The target is a putative Fis-like DNA-binding protein from Pseudomonadota. The site considered here spans helical surfaces and a connecting loop.

Target sequence: MAKSGGKKAPQKKQIKKSAESISHCVERALDNYFEDMDGHDPANIYELVLSQTEKPMLEVVLRQAQGNITKSAEILGINRATLRKKLKKYDLE

Starting antibody Fv: VH: QVQLVQSGAEVKKPGASVKVSCKAFGYTFTTRALHWVRQAPGQGLEWVGWINPKKGKTRYAQKFQGRVTMTRDTSISTAYMELSRLRSDDTAVYYCARLAFGGNDKGDSWGQGTMVTVSS VL: DIQMTQSPSSVSASVGDRVTIACQASQYIVDMFNWYQQRPGKAPQLLIYAASNLASGVPSRFSGSGSGTDFTLTINSLQPEDFATYYCQQYAPPPLTFGGGTKLEIK

Predicted complex (target, then binder):
Amino acid sequence: MAKSGGKKAPQKKQIKKSAESISHCVERALDNYFEDMDGHDPANIYELVLSQTEKPMLEVVLRQAQGNITKSAEILGINRATLRKKLKKYDLE
Amino acid sequence: QVQLVQSGAEVKKPGASVKVSCKAFGYTFTTRALHWVRQAPGQGLEWVGWINPKKGKTRYAQKFQGRVTMTRDTSISTAYMELSRLRSDDTAVYYCARLAFGGNDKGDSWGQGTMVTVSS
Amino acid sequence: DIQMTQSPSSVSASVGDRVTIACQASQYIVDMFNWYQQRPGKAPQLLIYAASNLASGVPSRFSGSGSGTDFTLTINSLQPEDFATYYCQQYAPPPLTFGGGTKLEIK
Repeated sequence: MAKSGGKKAPQKKQIKKSAESISHCVERALDNYFEDMDGHDPANIYELVLSQTEKPMLEVVLRQAQGNITKSAEILGINRATLRKKLKKYDLE
Repeated sequence: QVQLVQSGAEVKKPGASVKVSCKAFGYTFTTRALHWVRQAPGQGLEWVGWINPKKGKTRYAQKFQGRVTMTRDTSISTAYMELSRLRSDDTAVYYCARLAFGGNDKGDSWGQGTMVTVSS
Repeated sequence: DIQMTQSPSSVSASVGDRVTIACQASQYIVDMFNWYQQRPGKAPQLLIYAASNLASGVPSRFSGSGSGTDFTLTINSLQPEDFATYYCQQYAPPPLTFGGGTKLEIK
């Protein structure tokens, strides 16, 4: 039996962008941030990461719900009052 | 007590290179990044880049990629910025600075500035 | 890159006046934002850090406000030493970017 040492090349079509999860994106971005800020005393990392992820999440969900606040809150799994506070925070209302 | 002392003014012709030094006093040199910021006469502030003195890692503004090199000598607590292929619009005062970014990072310190004049 | 748009580019005022300087970021930067003062012939010096906190030794007549994209520096009861150029600056992501400056001149 011939050894398949001449293994065929990696699959032509790379698995879709779904190979890079939201968590990997955040980890990579934050690793880069700490490298850039090495030699500084970083502050507000929680709010930086939250705002950088939360705002685009709200924008996408609003677009999917065609601006409907009740539907957006349902999709996000948060109550409508909470959603309105977040929208005001990011100047999205 | 923190003090950053820069090398003296330079006059260069287009196409030359310049190397500006920044010697640090009053703190442990390797504990804080050093930034380089320039200011053309009558103009605003422009970030050139930074160096992590402990690791030697650098990051440059896109505009200067390929023309700027930032280095340091930790044994004499000195950072350097070298800018090559000079042109007349590189005429500026070049500052080294310890910048502050909130948190416990509450004070800044700037060098006195180094005037680099590029003229034929 | 994040653009910092500062206005006005210059303002004339008298001792004792109240002055407000605005700065707008092209992207949301939380409060990762500083104000600097630069007197003629001198290096810049930190005035306000994290949008609203006075740097050490800065008089209480200075105040900063804002978050996200819109920031304001207010100087109450101008003093002679306050006639300088003021710069805003963001540090949310590199590259660090500065506003174009506001020159505060004596009227």

Residues are numbered sequentially along each chain, not by an antibody numbering scheme. All structures and binding effects here come from computed models, not measurements.

## Mutant 1

What does heavy-chain F101L do?

Prediction: Binding is essentially unchanged. This CDR-H3 change trades an aromatic ring for a smaller, branched hydrophobic side chain. Neither version settles into a reliable pose, and the starting design remains the running best.

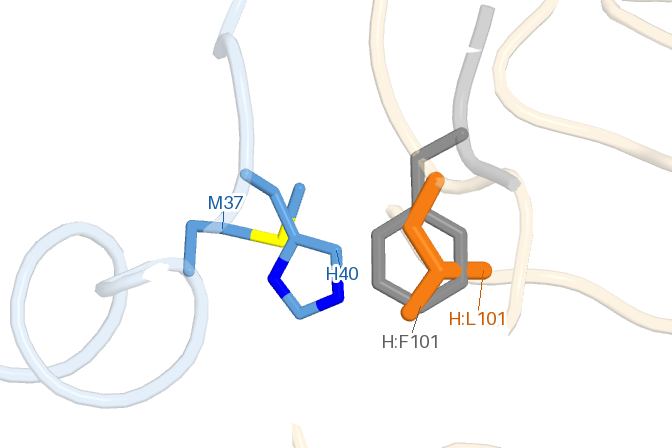
Heavy-chain F101L near target Met37 and His40, with the old binder laid onto the new pose, the old side chain gray, the new one orange and target residues blue. Each close-up shows one of several predicted models, with close polar atoms joined by dashes; some don't hold up in repeat predictions, and the text doesn't count them.

## Mutant 2

How does heavy-chain W50S/F101E fare?

Prediction: The pair is predicted to weaken binding. Aromatic residues in CDR-H2 and CDR-H3 become polar or charged. Losing hydrophobic surface may matter, but there is no dependable pose to confirm it.

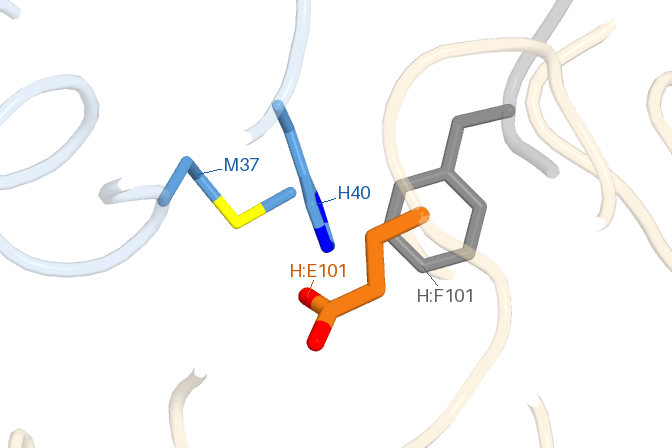
Heavy-chain F101E near target Met37 and His40.

## Mutant 3

What follows from heavy-chain R32K/L99T with light-chain Y28D?

Prediction: These changes are expected to impair binding. CDR-H1 keeps its positive charge, CDR-H3 becomes more polar, and CDR-L1 swaps a ring for a short acid. With the antibody's placement uncertain, contacts offer no explanation.

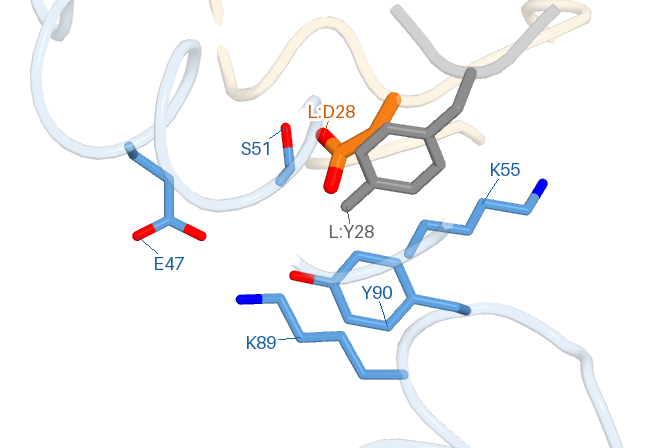
Light-chain Y28D near target Glu47, Ser51, Lys55 and Tyr90.

## Mutant 4

What happens with light-chain V30L/D31S/M32D?

Prediction: Rewriting these three CDR-L1 neighbours is predicted to weaken binding. The loop's acid moves along by one position, replacing methionine. Again no clear pose emerges, so the cause stays open.

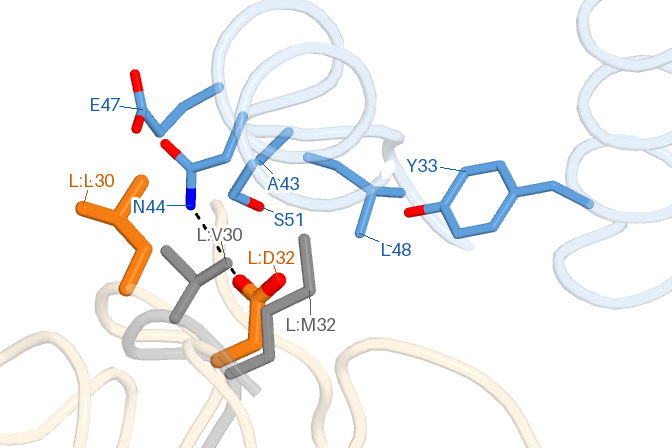
Light-chain V30L/M32D near target Tyr33, Asn44, Glu47 and Leu48.

## Mutant 5

What about heavy-chain T31Y/F101W with light-chain M32F?

Prediction: Modelled binding stays about level, so the starting design is kept. Contacts can now be read, however. Heavy-chain Trp101 rests against target Met37 and His40, heavy-chain Tyr31 grazes target Gly39, and light-chain Phe32 meets target Tyr33, Asn44 and Leu48. Plausible contacts alone do not guarantee a gain.

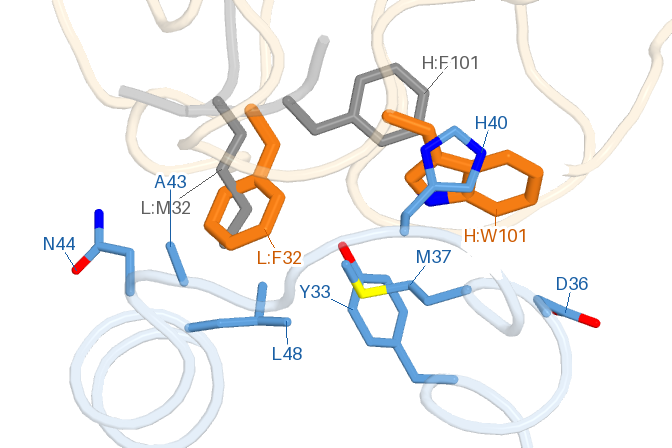
Heavy-chain F101W and light-chain M32F near target Tyr33, Met37, His40, Asn44 and Leu48.

## Mutant 6

How does heavy-chain K55A/D105G with light-chain Y28V compare?

Prediction: The combination is predicted to impair binding. It removes charges from CDR-H2 and CDR-H3 and a ring from CDR-L1. The pose is too uncertain to show which loss matters.

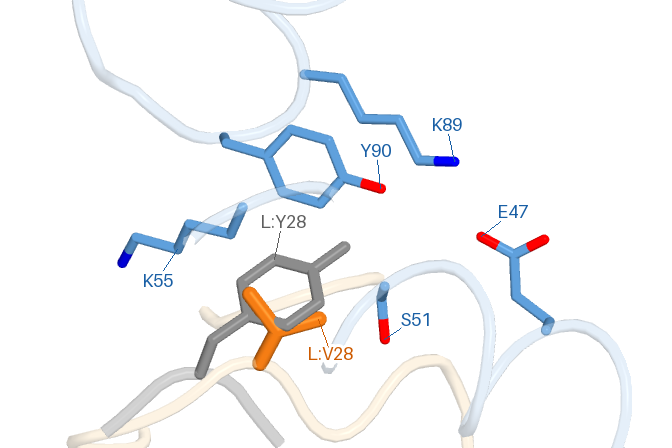
Light-chain Y28V near target Ser51, Lys55 and Tyr90.

## Mutant 7

What comes of heavy-chain A33Q with light-chain M32F?

Prediction: The pair is predicted to strengthen binding and becomes the running best. Where the starting design has no settled interface, heavy-chain Gln33 in CDR-H1 hydrogen-bonds to the backbone of target Glu35 and, through its own backbone, to target Asp38. Light-chain Phe32 nestles against target Tyr33, Pro42, Asn44, Ile45 and Leu48.

An amide plausibly suits the exposed backbone, and a ring the largely hydrophobic patch. Neither change is isolated, and mutant 5 carries the same phenylalanine without a gain.

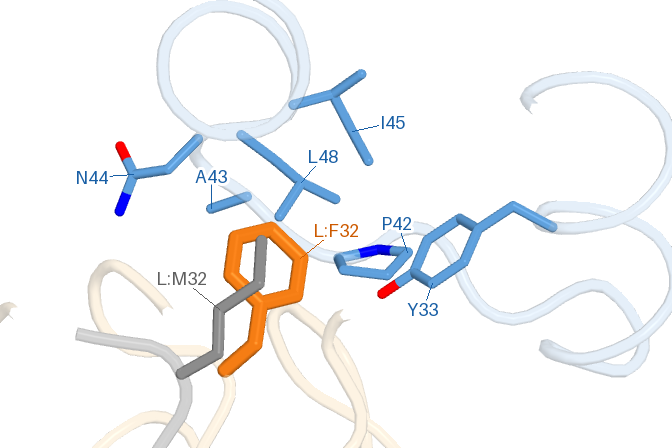
Light-chain M32F near target Tyr33, Pro42, Asn44, Ile45 and Leu48.

## Mutant 8

What is the effect of heavy-chain T31S/R59E with light-chain P94L?

Prediction: This set is predicted to weaken binding greatly, and the pose becomes unreliable. In the running best, heavy-chain Arg59 in CDR-H2 forms salt bridges with target Glu35 and Asp36, while the other two positions only brush the target. Putting glutamate beside those acids is the likeliest cause, since like charges repel.

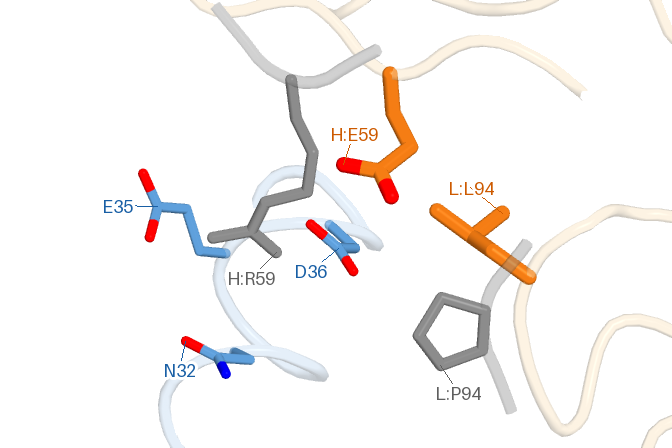
Heavy-chain R59E and light-chain P94L near target Asn32, Glu35 and Asp36.

## Mutant 9

Where does heavy-chain Q33A/G107E lead?

Prediction: It is expected to impair binding. Back at alanine, heavy-chain position 33 loses its hydrogen bonds and only skims target Asp38 and His40. The salt bridge from heavy-chain Arg59 to target Glu35 is among other losses, although heavy-chain Asn104 gains a hydrogen bond to target Asp41.

This suggests the glutamine matters. Heavy-chain position 107 makes no lasting contact in either form, but its new charge could also hurt near an acidic site.

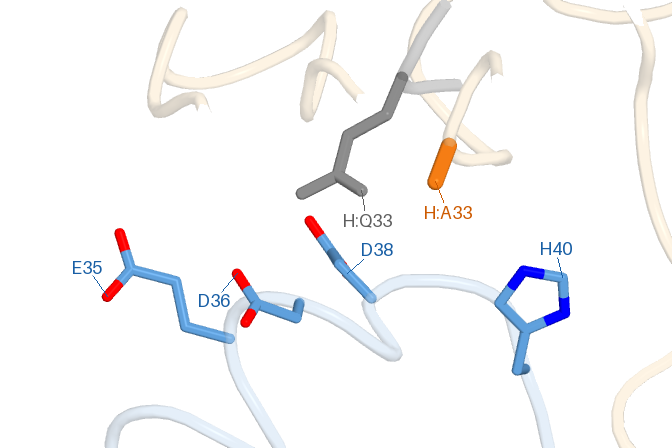
Heavy-chain Q33A near target Glu35, Asp36, Asp38 and His40.

## Mutant 10

How does heavy-chain T31S/F101L with light-chain P94F fare?

Prediction: These changes are predicted to improve binding, and all are carried forward. In CDR-L3, light-chain Pro94 hardly reaches target Asp36, whereas Phe94 lies against target Tyr33, Asp36 and Met37. Heavy-chain Leu101 keeps the contact with target Met37 and adds His40, while heavy-chain Ser31 stays peripheral.

Elsewhere, heavy-chain Arg32 gains a hydrogen bond to the backbone of target Gly39, and light-chain Tyr28 loses one to target Glu47. The new ring's extra packing is a plausible source of the gain, though it is not tested alone.

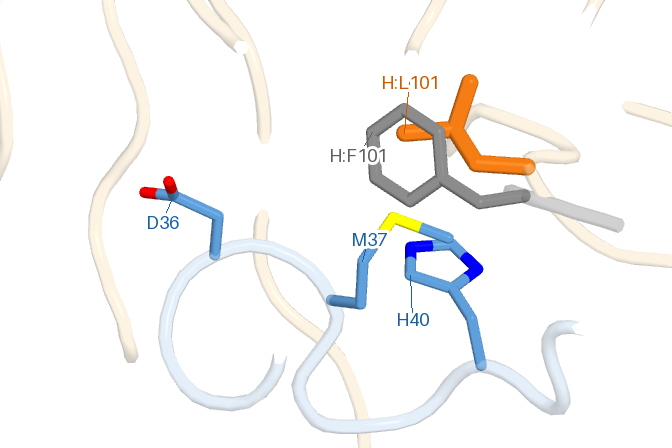
Heavy-chain F101L near target Asp36, Met37 and His40.

## Mutant 11

What does light-chain Y28R do by itself?

Prediction: It is predicted to impair binding severely. Light-chain Tyr28 lies against target Ser51 and Tyr90, and its backbone hydrogen-bonds to target Gln52. Arginine keeps Tyr90 but leaves the other two, reaching the backbone of target Lys89 instead. A positive charge may be unwelcome so near target Lys55 and Lys89.

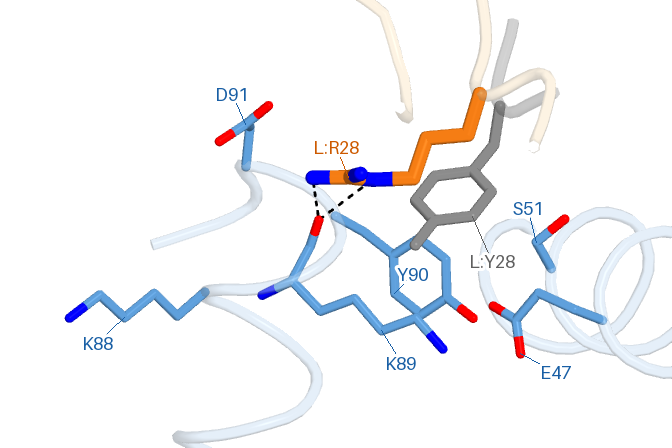
Light-chain Y28R near target Ser51, Lys88, Lys89 and Tyr90.

## Mutant 12

What happens with light-chain A92F?

Prediction: The change is predicted to weaken binding sharply. This CDR-L3 alanine touches target Leu48, and phenylalanine adds target Tyr33. However, heavy-chain Lys57 and Arg59 lose contacts with target Glu35, and heavy-chain Gly103 loses a backbone hydrogen bond with target Asp41. The bulky ring may be nudging the heavy chain out of position.

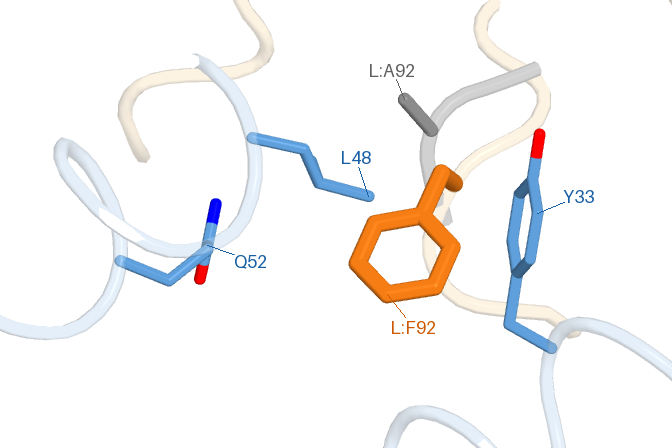
Light-chain A92F near target Tyr33, Leu48 and Gln52.

## Mutant 13

How does heavy-chain R32I compare?

Prediction: It is predicted to strengthen binding and joins the running best. Like arginine, isoleucine in this CDR-H1 position sits against target Gly39 and His40, but it gives up the hydrogen bond to the Gly39 backbone. The salt bridge between heavy-chain Arg59 and target Glu35 also goes. These contacts do not explain the gain, though a compact, uncharged side chain may be cheaper to bury.

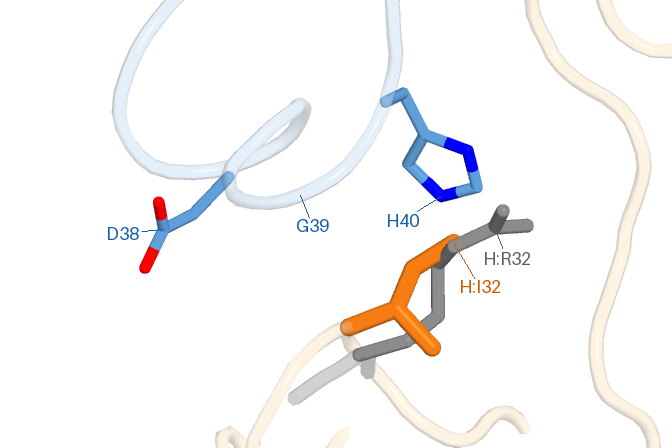
Heavy-chain R32I near target Asp38, Gly39 and His40.

## Mutant 14

What follows from heavy-chain G103K with light-chain Y28E/P93L?

Prediction: Together they are expected to improve binding, giving a new running best. Light-chain Glu28 preserves tyrosine's contacts with target Ser51, Gln52 and Tyr90 and adds a salt bridge to target Lys55. Heavy-chain Lys103 leans on target Ala43, where glycine only grazes Asp41. Light-chain Leu93, like proline, makes little contact.

Heavy-chain Arg59 also regains its bridge to target Glu35 and hydrogen-bonds to the backbone of target Asn32. Charge pairing at light-chain position 28 would fit the arginine result in mutant 11, but the three changes share the credit.

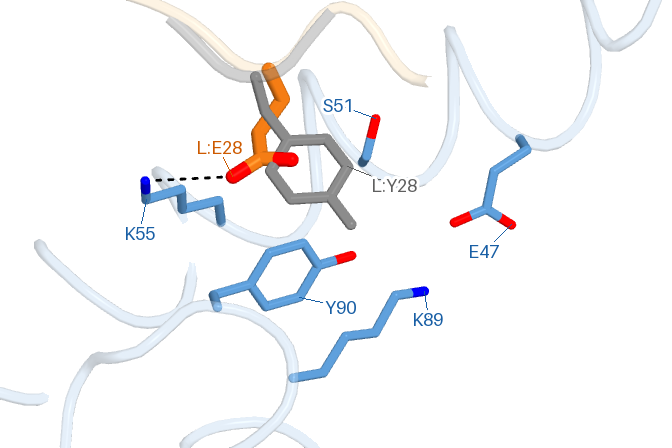
Light-chain Y28E near target Ser51, Lys55, Lys89 and Tyr90.

## Mutant 15

What comes of heavy-chain Q33S/K106D with light-chain E28Y?

Prediction: The set is predicted to weaken binding. Heavy-chain Ser33 lacks glutamine's hydrogen bonds to target Glu35 and Asp38. Heavy-chain Asp106 in CDR-H3 loses lysine's salt bridge to target Asp41, and light-chain Tyr28 loses the bridge to target Lys55. Any of these losses could contribute.

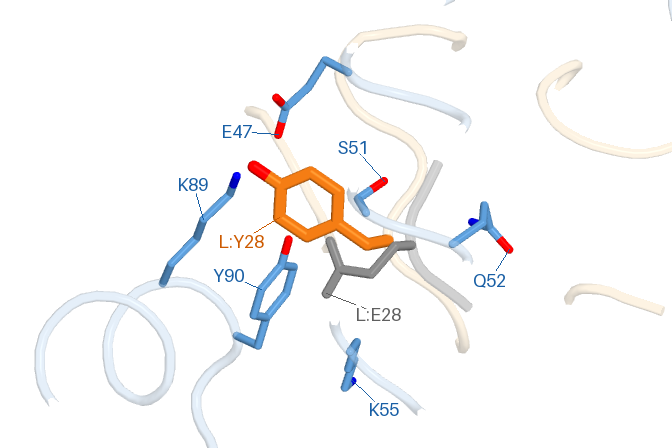
Light-chain E28Y near target Ser51, Gln52, Lys55 and Tyr90.

## The overall best

Mutant 14 is the overall best, with a confidently modelled interface and far better predicted binding than the start. It carries heavy-chain T31S/R32I/A33Q/F101L/G103K and light-chain Y28E/M32F/P93L/P94F.

Final sequence: VH: QVQLVQSGAEVKKPGASVKVSCKAFGYTFTSIQLHWVRQAPGQGLEWVGWINPKKGKTRYAQKFQGRVTMTRDTSISTAYMELSRLRSDDTAVYYCARLALGKNDKGDSWGQGTMVTVSS VL: DIQMTQSPSSVSASVGDRVTIACQASQEIVDFFNWYQQRPGKAPQLLIYAASNLASGVPSRFSGSGSGTDFTLTINSLQPEDFATYYCQQYALFPLTFGGGTKLEIK

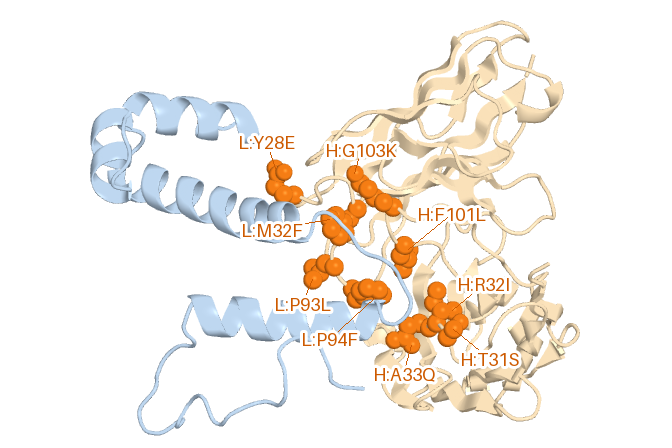
The whole final complex, with the target pale blue, the binder pale orange and side chains that differ from the start as orange spheres.

## What does this target want from a binder?

The predictions favor positive charges and hydrogen-bond donors facing target Glu35, Asp36, Asp38 and Asp41. Heavy-chain Lys57, Arg59 and Lys106 supply salt bridges, while heavy-chain Gln33, Trp50, Asn52 and Asn104 supply hydrogen bonds.

They also favor hydrophobic packing: rings at light-chain positions 32 and 94 over the patch formed by target Tyr33, Met37 and Leu48, and branched side chains at heavy-chain positions 32 and 101 beside target His40. At light-chain position 28, glutamate appears to suit target Lys55, although the shorter aspartate belongs to an unfavorable combination.

The clearest changes to avoid, each tested alone, are arginine at light-chain position 28 and a bulky ring at light-chain position 92. Combined changes also argue against acids at heavy-chain positions 59 and 106, and against shortening heavy-chain Gln33.